# Mutating a minibinder against GrdX

The target is the GrdX protein of Tepidibacter formicigenes: MSGQNSGINREGITLGYDFSIFLLDLYRKFKKITTIMRGKVILMKIITNNPLIRQELKDKFTIEYINCDYMGILIKCRDYIHKNYKLLTHPLSGSVKPNETPYKSIALGEGDSLDVEALMLIEKSIDTANKFNNNFKTPNWNEKILKDFQIIDYDLLNNAIQNVNFVR

The starting design is a 72-residue minibinder: SETPDERAVRAQKELVRKLGAKVLSAYFEVKEILAIEDPREQRRRLRAAGAKYRRIFKDDEEREIRRFIREN

Predicted structure:
């Protein structure tokens, strides 16, 4: 690791301490603690504000329907991750923007420890959604378009669940 | 009573609660950098991240993180 003892501050002065080593130490410790606490996924719970999800999946999965907006689902997801649930599906979809659709559905698995990678992902997802909401507002969609977004959200969740690999 | 592993988990959760965006951003950036195949580019990116996060973390925040690393 040649040349690792210095950095450059804003004035261009060589610093006597290599902050990159500090970052590596933080990363390694966080990853080690996260790895220690991995458990098997036993049960799946879906949190959703989409009534189509409740209607179509209630007999197959545990559904927690929440009458809230898109951001409310993301915040609830974060609360569950702090309660040691595993995040099984991505909080944001590349197929729809967070400000365009009012609907969000997320699959969670039971766990026995904090999943730090999931916590990091949901925090980034909340920040991204806030940025979209600060720049754009969710349109006042008519009922036909709202139903189309419900179907899109259902298809996205269904596809995401099919890609979930349960640990055997 | 609480095992050492349970204490480490609790300490990590508390650190994330206090410094969330800064610590999470640093974690993901280092993770991405370590996946770079070119060793020269990896070293360049890591040095740049060091300079970046030196400006982002306050001295008391750095001390708190170092204590967390030592104790857990």
């Amino acid at each position: 690791m040649s040349g690792q003892n210095s950095g450059i501050n804003r004035e261009g002065i060589t610093l006597g301490y290599d902050f990159s080593i500090f970052l590596l130490d933080l990363y390694r410790k966080f990853k080690k603690i996260t790895t220690i606490m991995r458990g098997k996924v036993i049960l799946m719970k879906i949190i959703t504000n989409n009534p189509l999800i409740r209607q179509e999946l209630k007999d197959k999965f545990t559904i927690e329907y929440i009458n809230c907006d898109y951001m409310g689902i993301l915040i609830k997801c974060r609360d569950y991750i702090h309660k040691n649930y595993k995040l099984l599906t991505h909080p944001l979809s590349g197929s729809v923007k967070p400000n365009e659709t009012p609907y969000k559905s997320i699959a969670l698995g039971e766990g026995d420890s904090l999943d730090v990678e999931a916590l990091m992902l949901i925090e980034k997802s909340i920040d991204t959604a806030n940025k979209f909401n600060n720049n754009f507002k969710t349109p006042n969609w008519n009922e036909k378009i709202l139903k189309d977004f419900q179907i899109i959200d259902y298809d996205l969740l269904n596809n995401a669940i099919q890609n979930v690999n349960f640990v055997r | 009573s609480e095992t050492p592993d349970e204490r480490a988990v609790r300490a990590q959760k508390e650190l994330v609660r206090k410094l969330g965006a800064k610590v999470l951003s640093a974690y993901f950036e280092v993770k991405e950098i370590l996946a770079i195949e070119d060793p020269r580019e990896q070293r360049r990116r890591l040095r740049a991240a060091g300079a970046k996060y030196r400006r982002i973390f306050k001295d008391d925040e750095e001390r708190e993180i170092r204590r967390f690393i030592r104790e857990n």

The binder's four helices initially meet a largely hydrophobic, helical stretch of the target that includes Phe19, Phe22, Leu23, Leu26, Tyr27, Phe30 and Ile33. All structures and binding changes here come from computation, not experiment.

Every mutation is in the binder. Each mutant is compared with the working design, the best so far, which stays unchanged unless a mutant replaces it.

## Asp5→Ser, Tyr27→Met and Arg54→Ile

In the binder's first helix, Asp5 touches target Ile36. In the second, Tyr27 packs against target Tyr27, Phe30, Lys31 and Glu117, and in the third, Arg54 meets target Leu15 and Phe19. Which way does predicted binding move?

Downward. The pose shifts, Met27 trades target Lys31 and Glu117 for Leu26 and Leu43, and Ile54 loses target Leu15. The flexible methionine may brace the interface less well than a ring, but the mutations cannot be separated.

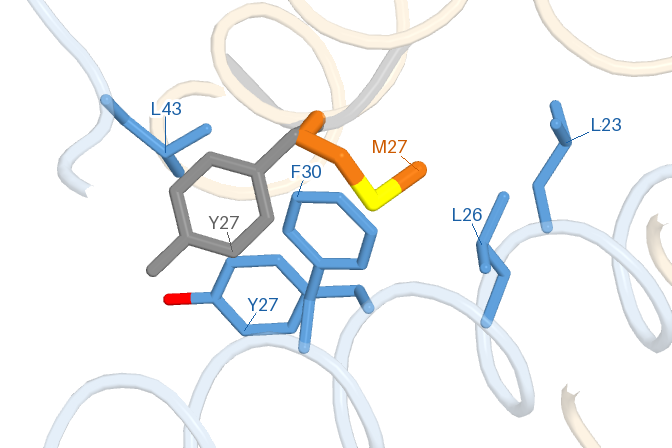
Tyr27→Met near target Leu26, Tyr27, Phe30 and Leu43, with the old binder overlaid on the new pose, the old side chain gray, the new one orange and target residues blue. Here and below, any dashes link polar atoms that lie close in one sampled model; the description keeps to bonds found in a majority of the models.

## Gln12→Met and Lys31→Arg

Gln12, in the first helix, packs against target Phe30 and Ile33 and hydrogen-bonds to the former's backbone. Binder Lys31, in the second, touches target Tyr27 and pairs with Glu117. Do these mutations undermine the working design?

No, they build on it with a large predicted gain, and this mutant becomes the working design. Met12 extends to target Thr34, Val41 and Leu43. Arg31 forms a salt bridge with target Glu110, touches Tyr85 and hydrogen-bonds to the backbone of Lys83 and Gly111, despite the like charge of target Lys31 nearby. Both the wider nonpolar packing and the polar network could contribute.

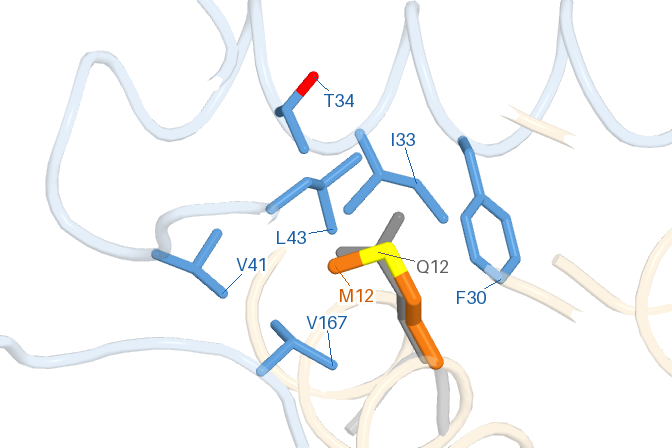
Gln12→Met among target Phe30, Ile33, Thr34, Val41 and Leu43, with the old binder overlaid on the new pose.

## Ala21→Ile

Ala21, in the second helix, rests against target Phe61 and hydrogen-bonds through its backbone to Thr62. Is isoleucine predicted to enhance affinity, reduce it or leave it alone?

It reduces predicted affinity. Ile21 touches target Lys60 and Phe61, but the backbones of binder residues 21 and 25 both lose their bonds to target Thr62. The branched side chain probably holds the helix too far away.

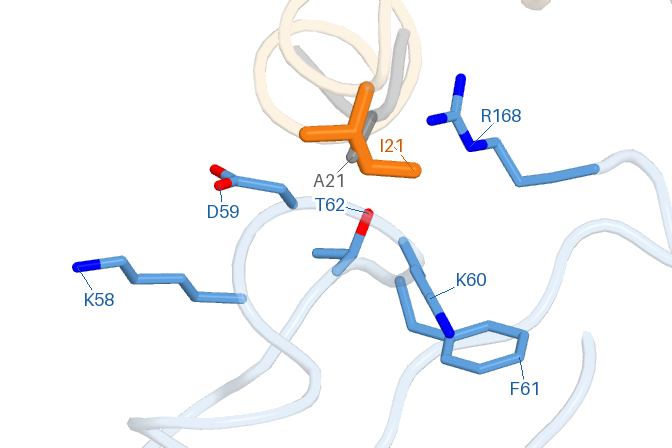
Ala21→Ile beside target Lys60, Phe61 and Thr62.

## Leu24→Gln

Leu24, also in the second helix, now lies against target Phe30. Is glutamine beneficial, detrimental or neutral?

Beneficial, by prediction, and it joins the working design. Gln24 packs against target Leu43 and hydrogen-bonds to the backbone of Met44 and Lys60, while binder Ala21 gains a backbone bond to target Asp59. The amide apparently satisfies backbone groups that leucine cannot.

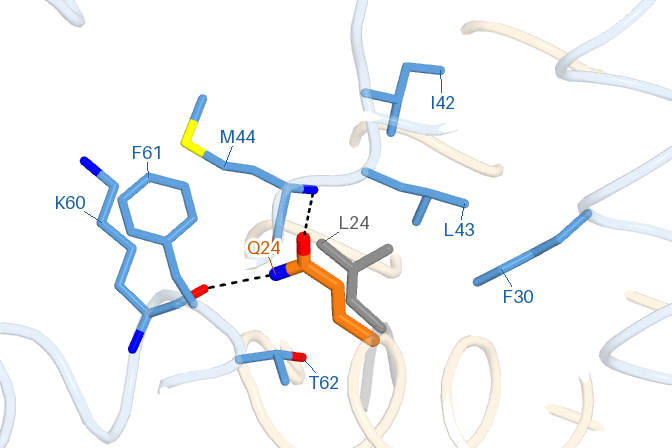
Leu24→Gln near target Phe30, Leu43, Met44 and Lys60.

## Val9→Ile, Gln24→Leu and Leu46→Ile

Val9, in the first helix, touches target Ile33, Met37 and Val167. Gln24 makes the bonds just described, and Leu46, in the third helix, meets target Ser20 and Leu24. Would ordering this mutant mean accepting weaker predicted binding?

Yes, much weaker. Binder Leu24 returns to target Phe30 without those hydrogen bonds, Ile9 exchanges target Val167 for Ile36, and Met12 loses target Ile42 and Leu43. Undoing a helpful mutation likely explains part of the drop.

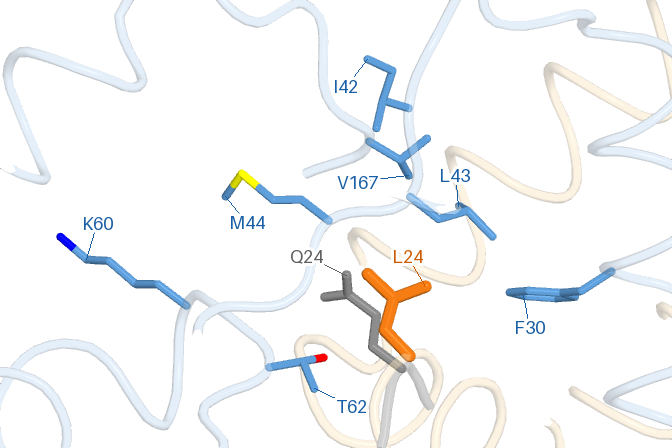
Gln24→Leu near target Phe30, Leu43, Met44 and Lys60.

## Ala8→Gln, Glu62→Asp and Ile69→Met

Ala8, in the first helix, touches target Ile33. In the fourth, Glu62 lies against target Phe19 and Phe22, and Ile69 against target Asp25, Leu26 and Lys29. What is the predicted binding outcome?

No meaningful shift. Gln8 and Met69 keep the same partners, while the shorter Asp62 leaves the rings and hydrogen-bonds to target Ser2. These positions seem tolerant, although opposing effects could cancel.

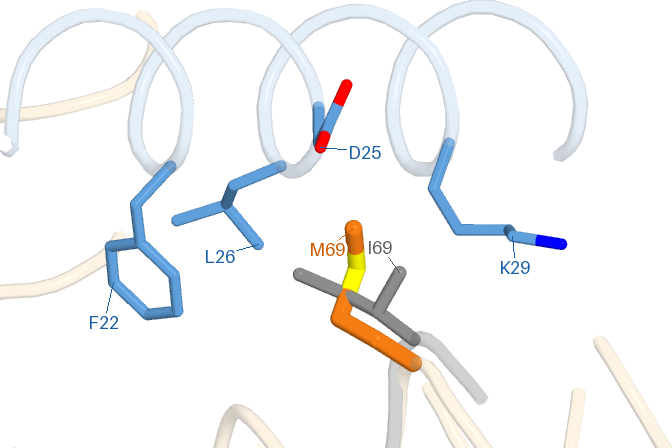
Ile69→Met beside target Asp25, Leu26 and Lys29.

## Arg31→His and Glu62→Arg

Arg31 holds its salt bridge to target Glu110 and its bonds to the target backbone, while Glu62 lies against target Phe19 and Phe22. In which direction does modelled binding go?

Sharply downward. His31 hydrogen-bonds to target Tyr27, but the salt bridge, backbone bonds and contact with target Tyr85 disappear. Arg62 keeps only target Phe19. Histidine is shorter and mostly uncharged, a plausible cause, though Arg62 may share the blame.

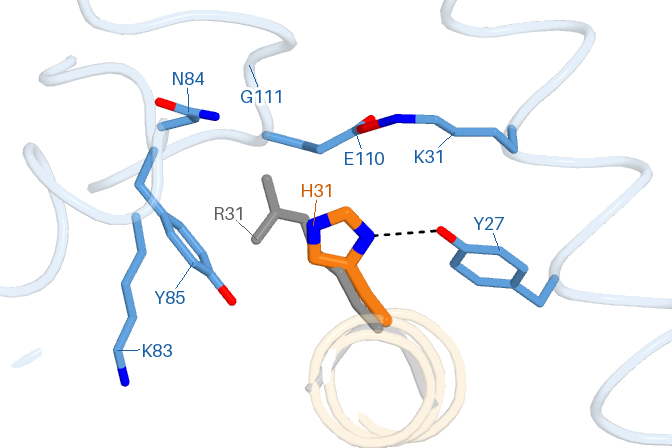
Arg31→His near target Tyr27, Lys83, Tyr85 and Glu110.

## Arg31→Gln and Ala49→Lys

Besides its polar bonds, Arg31 packs against target Tyr27, Tyr85 and Glu110. Ala49, in the third helix, only grazes target Leu23. Does this pair undermine the working design?

Yes, predicted binding weakens. Gln31 retains only target Tyr27, and Lys49 remains marginal to the interface. Losing the charge opposite target Glu110 is again the likely cost.

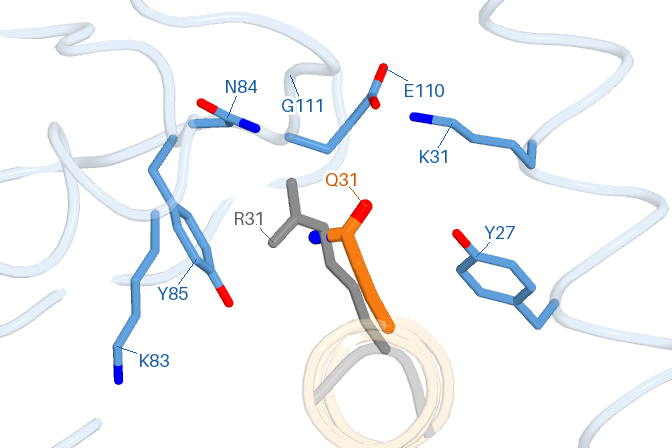
Arg31→Gln near target Tyr27, Tyr85 and Glu110.

## Val23→Ile

Val23, in the second helix, sits against target Leu26 and Phe30. How would you categorise isoleucine's effect on computed affinity?

As affinity-neutral. Ile23 touches the same residues, so the extra carbon seems to fit without adding anything useful.

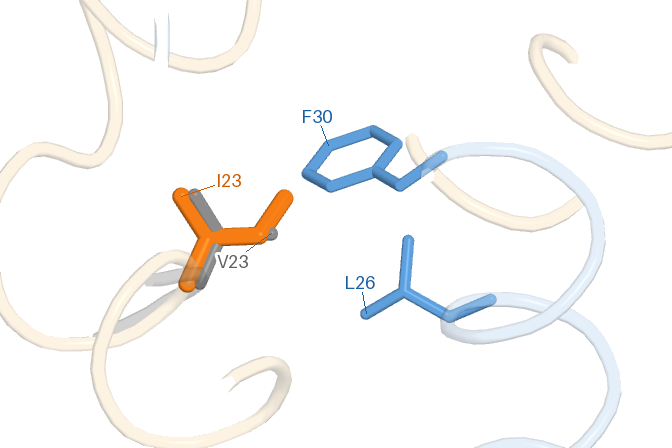
Val23→Ile against target Leu26 and Phe30.

## Ser25→Arg and Glu62→Asp

Ser25, in the second helix, hydrogen-bonds to target Thr62 through both side chain and backbone. Binder Glu62 rests on target Phe19 and Phe22. Is this mutant beneficial, detrimental or neutral?

Strongly detrimental, in the prediction. Arg25 reaches the backbone of target Lys58 but loses the side-chain bond to Thr62, and Asp62 hardly meets the rings. Since Asp62 appeared in a neutral mutant earlier, suspicion falls on the bulky arginine.

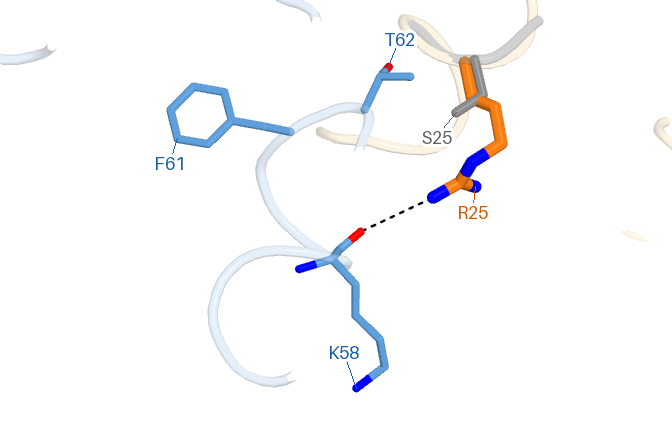
Ser25→Arg near target Lys58, Phe61 and Thr62.

## Gln24→Arg and Phe28→Met

Gln24 bonds to the backbone of target Met44 and Lys60. A helical turn away, Phe28 covers target Leu43, Met44, Lys45 and Tyr85. Before this mutant is ordered, should we expect it to hurt binding?

Yes, predicted binding suffers badly. Arg24 keeps the bond to target Lys60 but loses Met44 and Leu43, and Met28 touches only target Leu43. Both seem to loosen the hold on this target strand.

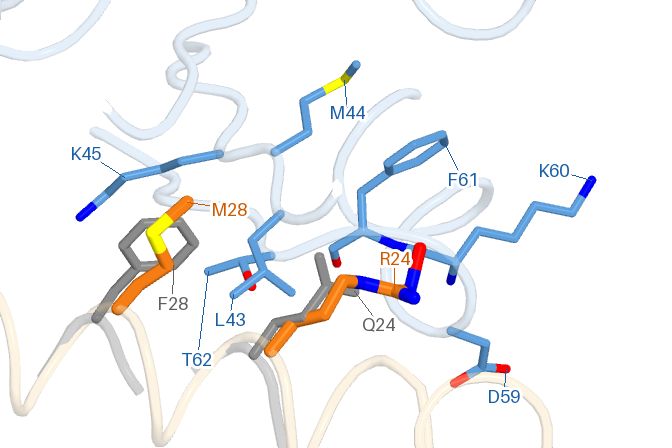
Gln24→Arg and Phe28→Met near target Leu43, Met44, Lys45 and Lys60.

## Arg54→Val, Arg66→His and Phe68→Gly

Arg54 touches target Phe19. In the fourth helix, Arg66 touches target Phe22, and Phe68 packs against target Lys29, Phe30 and Ile33. What happens to predicted binding?

It falls steeply. Val54 and His66 keep their partners, with Val54 adding target Leu15, but Gly68 makes no lasting contact. Glycine removes a large nonpolar surface and tends to destabilise helices, making it the likeliest cause.

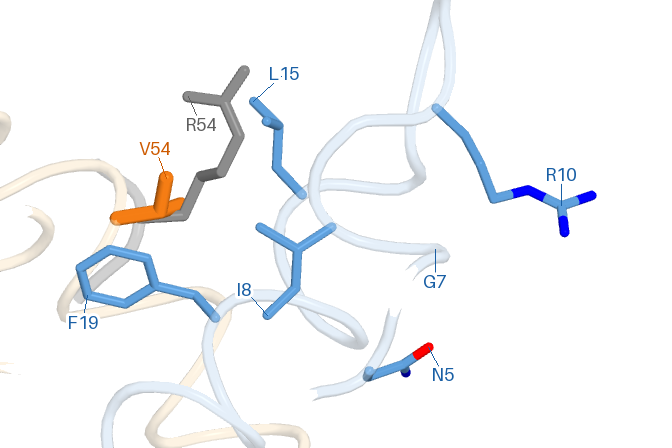
Arg54→Val near target Leu15 and Phe19.

## Arg31→Lys

Arg31 pairs with target Glu110 and bonds to the backbone of Lys83 and Gly111. Which way does lysine move predicted binding?

Neither way. Binder Lys31 gives up the backbone bonds but keeps the salt bridge and the packing against target Tyr27 and Tyr85. A long, positive side chain thus seems to be what matters, and the earlier large gain may owe more to Met12.

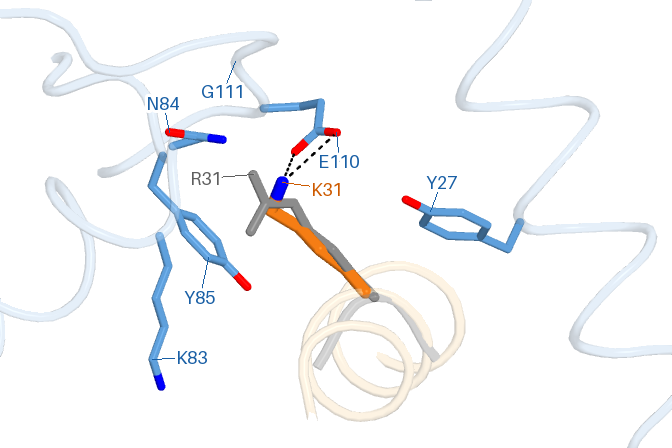
Arg31→Lys near target Tyr27, Tyr85 and Glu110.

## Val9→Ala, Phe28→Ile and Ile65→Leu

Val9 meets target Ile33, Met37 and Val167, and Phe28 spans target Leu43 to Lys45 and Tyr85. Ile65, in the fourth helix, touches target Phe22 and Leu26. Does this mutant undermine the working design?

Yes, the predicted loss is large. Leu65 keeps its partners, but Ala9 retains only target Met37, and Ile28 abandons the ring's contacts for target Thr62. The smaller side chains probably leave both patches underfilled.

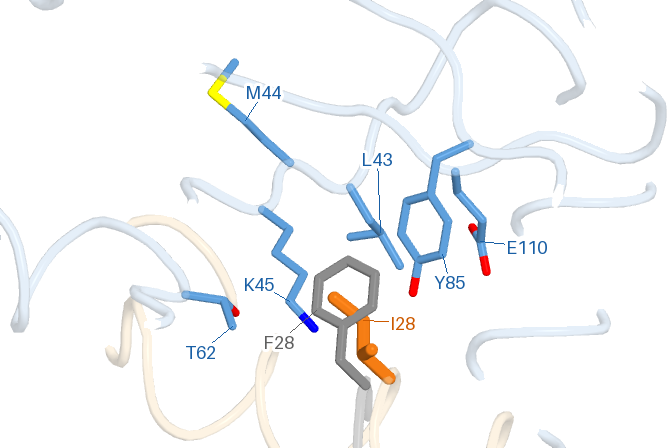
Phe28→Ile near target Leu43, Lys45, Thr62 and Tyr85.

## Tyr27→Leu and Phe57→Tyr

Binder Tyr27 packs against target Tyr27, Phe30, Lys31 and Leu43 and hydrogen-bonds to Glu110. Phe57, in a loop, touches target Phe19 and Phe22. Is the pair expected to enhance, reduce or preserve affinity?

It reduces predicted affinity. Tyr57 keeps its contacts, whereas Leu27 gains target Leu26 but loses Lys31 and Glu110. Leucine offers neither ring nor hydroxyl, which may account for the decline.

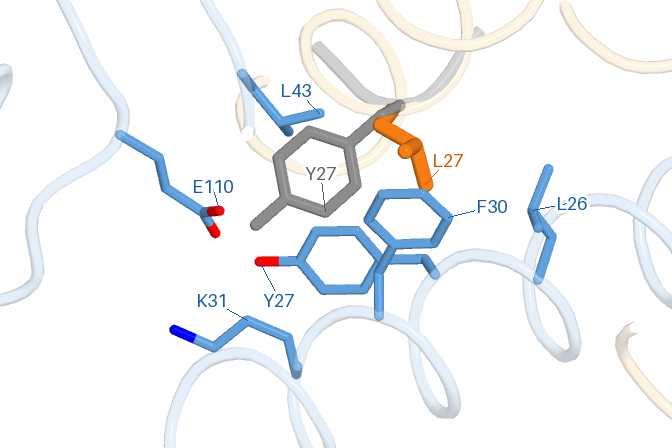
Tyr27→Leu among target Leu26, Tyr27, Phe30, Leu43 and Glu110.

## Lys13→Ala, Arg31→Lys and Glu32→Asp

Lys13, in the first helix, bonds to the backbone of target Val167 and Arg168. Arg31 pairs with target Glu110, and neighbouring Glu32 pairs with target Lys83 and hydrogen-bonds to Tyr85. Which label fits: beneficial, detrimental or neutral?

Beneficial, as modelled, and all three mutations enter the working design. Ala13 nestles against target Ile42 and Val167, binder Lys31 keeps its salt bridge, and Asp32 switches to target Lys45 while still bonding to Tyr85. Arg31→Lys was neutral alone, so the gain probably comes from the other mutations or the combination.

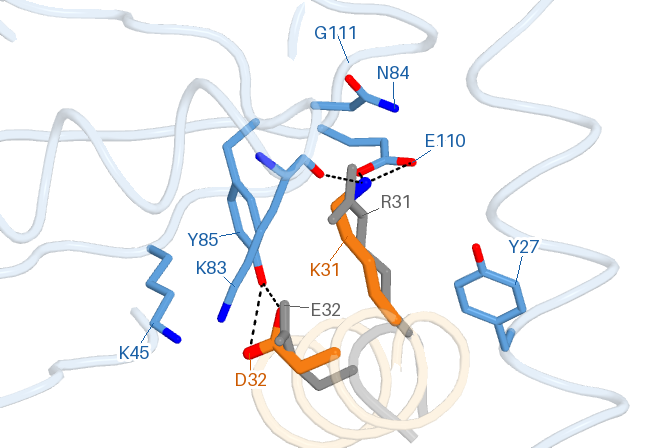
Arg31→Lys and Glu32→Asp near target Lys45, Lys83, Tyr85 and Glu110.

## Val9→Leu, Phe28→Gln and Arg66→Tyr

Val9 contacts target Ile33, Ile36, Met37 and Val167. Phe28 now reaches target Gly109 along with its earlier partners, and Arg66 touches target Phe22. Would this mutant hurt predicted binding if it went on the order sheet?

Yes, severely. The complex cannot be modelled with confidence, so there are no reliable contacts to explain the result. Losing Phe28 is a reasonable suspect, given the other mutants at that position.

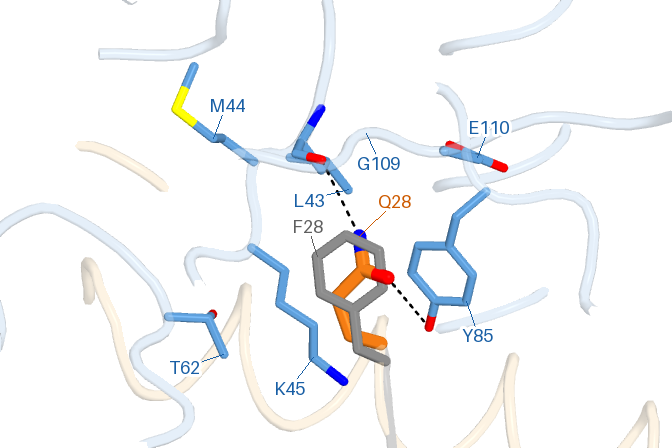
Phe28→Gln near target Leu43, Met44, Lys45 and Tyr85.

## Ala21→Tyr, Ser25→Ala and Phe57→Tyr

Ala21 packs against target Asp59 and Phe61, with a backbone bond to the former. Ser25 bonds to target Thr62, and Phe57 touches target Phe19. What outcome is predicted for binding?

A reduction. Tyr21 only brushes the target, Ala25 has no hydroxyl for target Thr62, and Gln24 loses its bond to target Lys60. Tyr57 adds target Phe22. As with isoleucine, bulk at position 21 may prevent a close approach, though the missing hydroxyl could matter too.

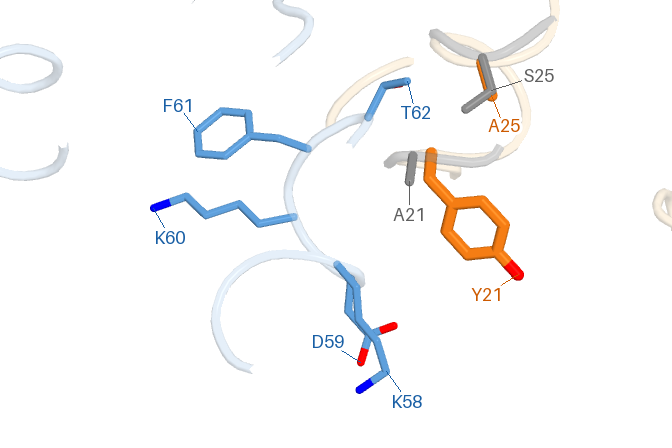
Ala21→Tyr and Ser25→Ala beside target Asp59, Lys60, Phe61 and Thr62.

## The final design

The best design carries Gln12→Met, Lys13→Ala, Leu24→Gln and Glu32→Asp, with position 31 back at its original lysine. It is predicted to bind far better than the start, with a confidently modelled interface.

Its sequence is: SETPDERAVRAMAELVRKLGAKVQSAYFEVKDILAIEDPREQRRRLRAAGAKYRRIFKDDEEREIRRFIREN

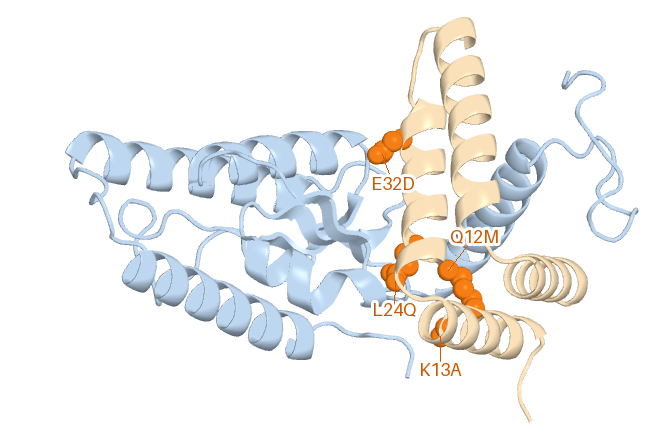
The final complex, with the target pale blue, the binder pale orange and side chains that differ from the start as orange spheres.

## What GrdX wants from a binder

The predictions favor nonpolar packing around target Phe30, Ile33, Ile42 and Leu43, supplied by binder Val9, Met12 and Phe68, with a small Ala13 alongside. They also favor aromatic rings in the second helix: binder Tyr27 reaching target Glu110, and Phe28 covering target Leu43 to Lys45 and Tyr85. Much of this evidence comes from combined mutations.

The clearest single-mutation lessons are glutamine at binder position 24, to bond with the target backbone, and a small residue at 21. Beyond these, the predictions favor serine at 25 for target Thr62, lysine or arginine at 31 for target Glu110, and aspartate at 32 for target Lys45. Binder positions 8, 23 and 69 appear to tolerate some change.

The changes to avoid, on these predictions, are bulk at binder positions 21 and 25, loss of the positive charge at 31, replacement of Gln24, and removal of the rings at 27, 28 or 68.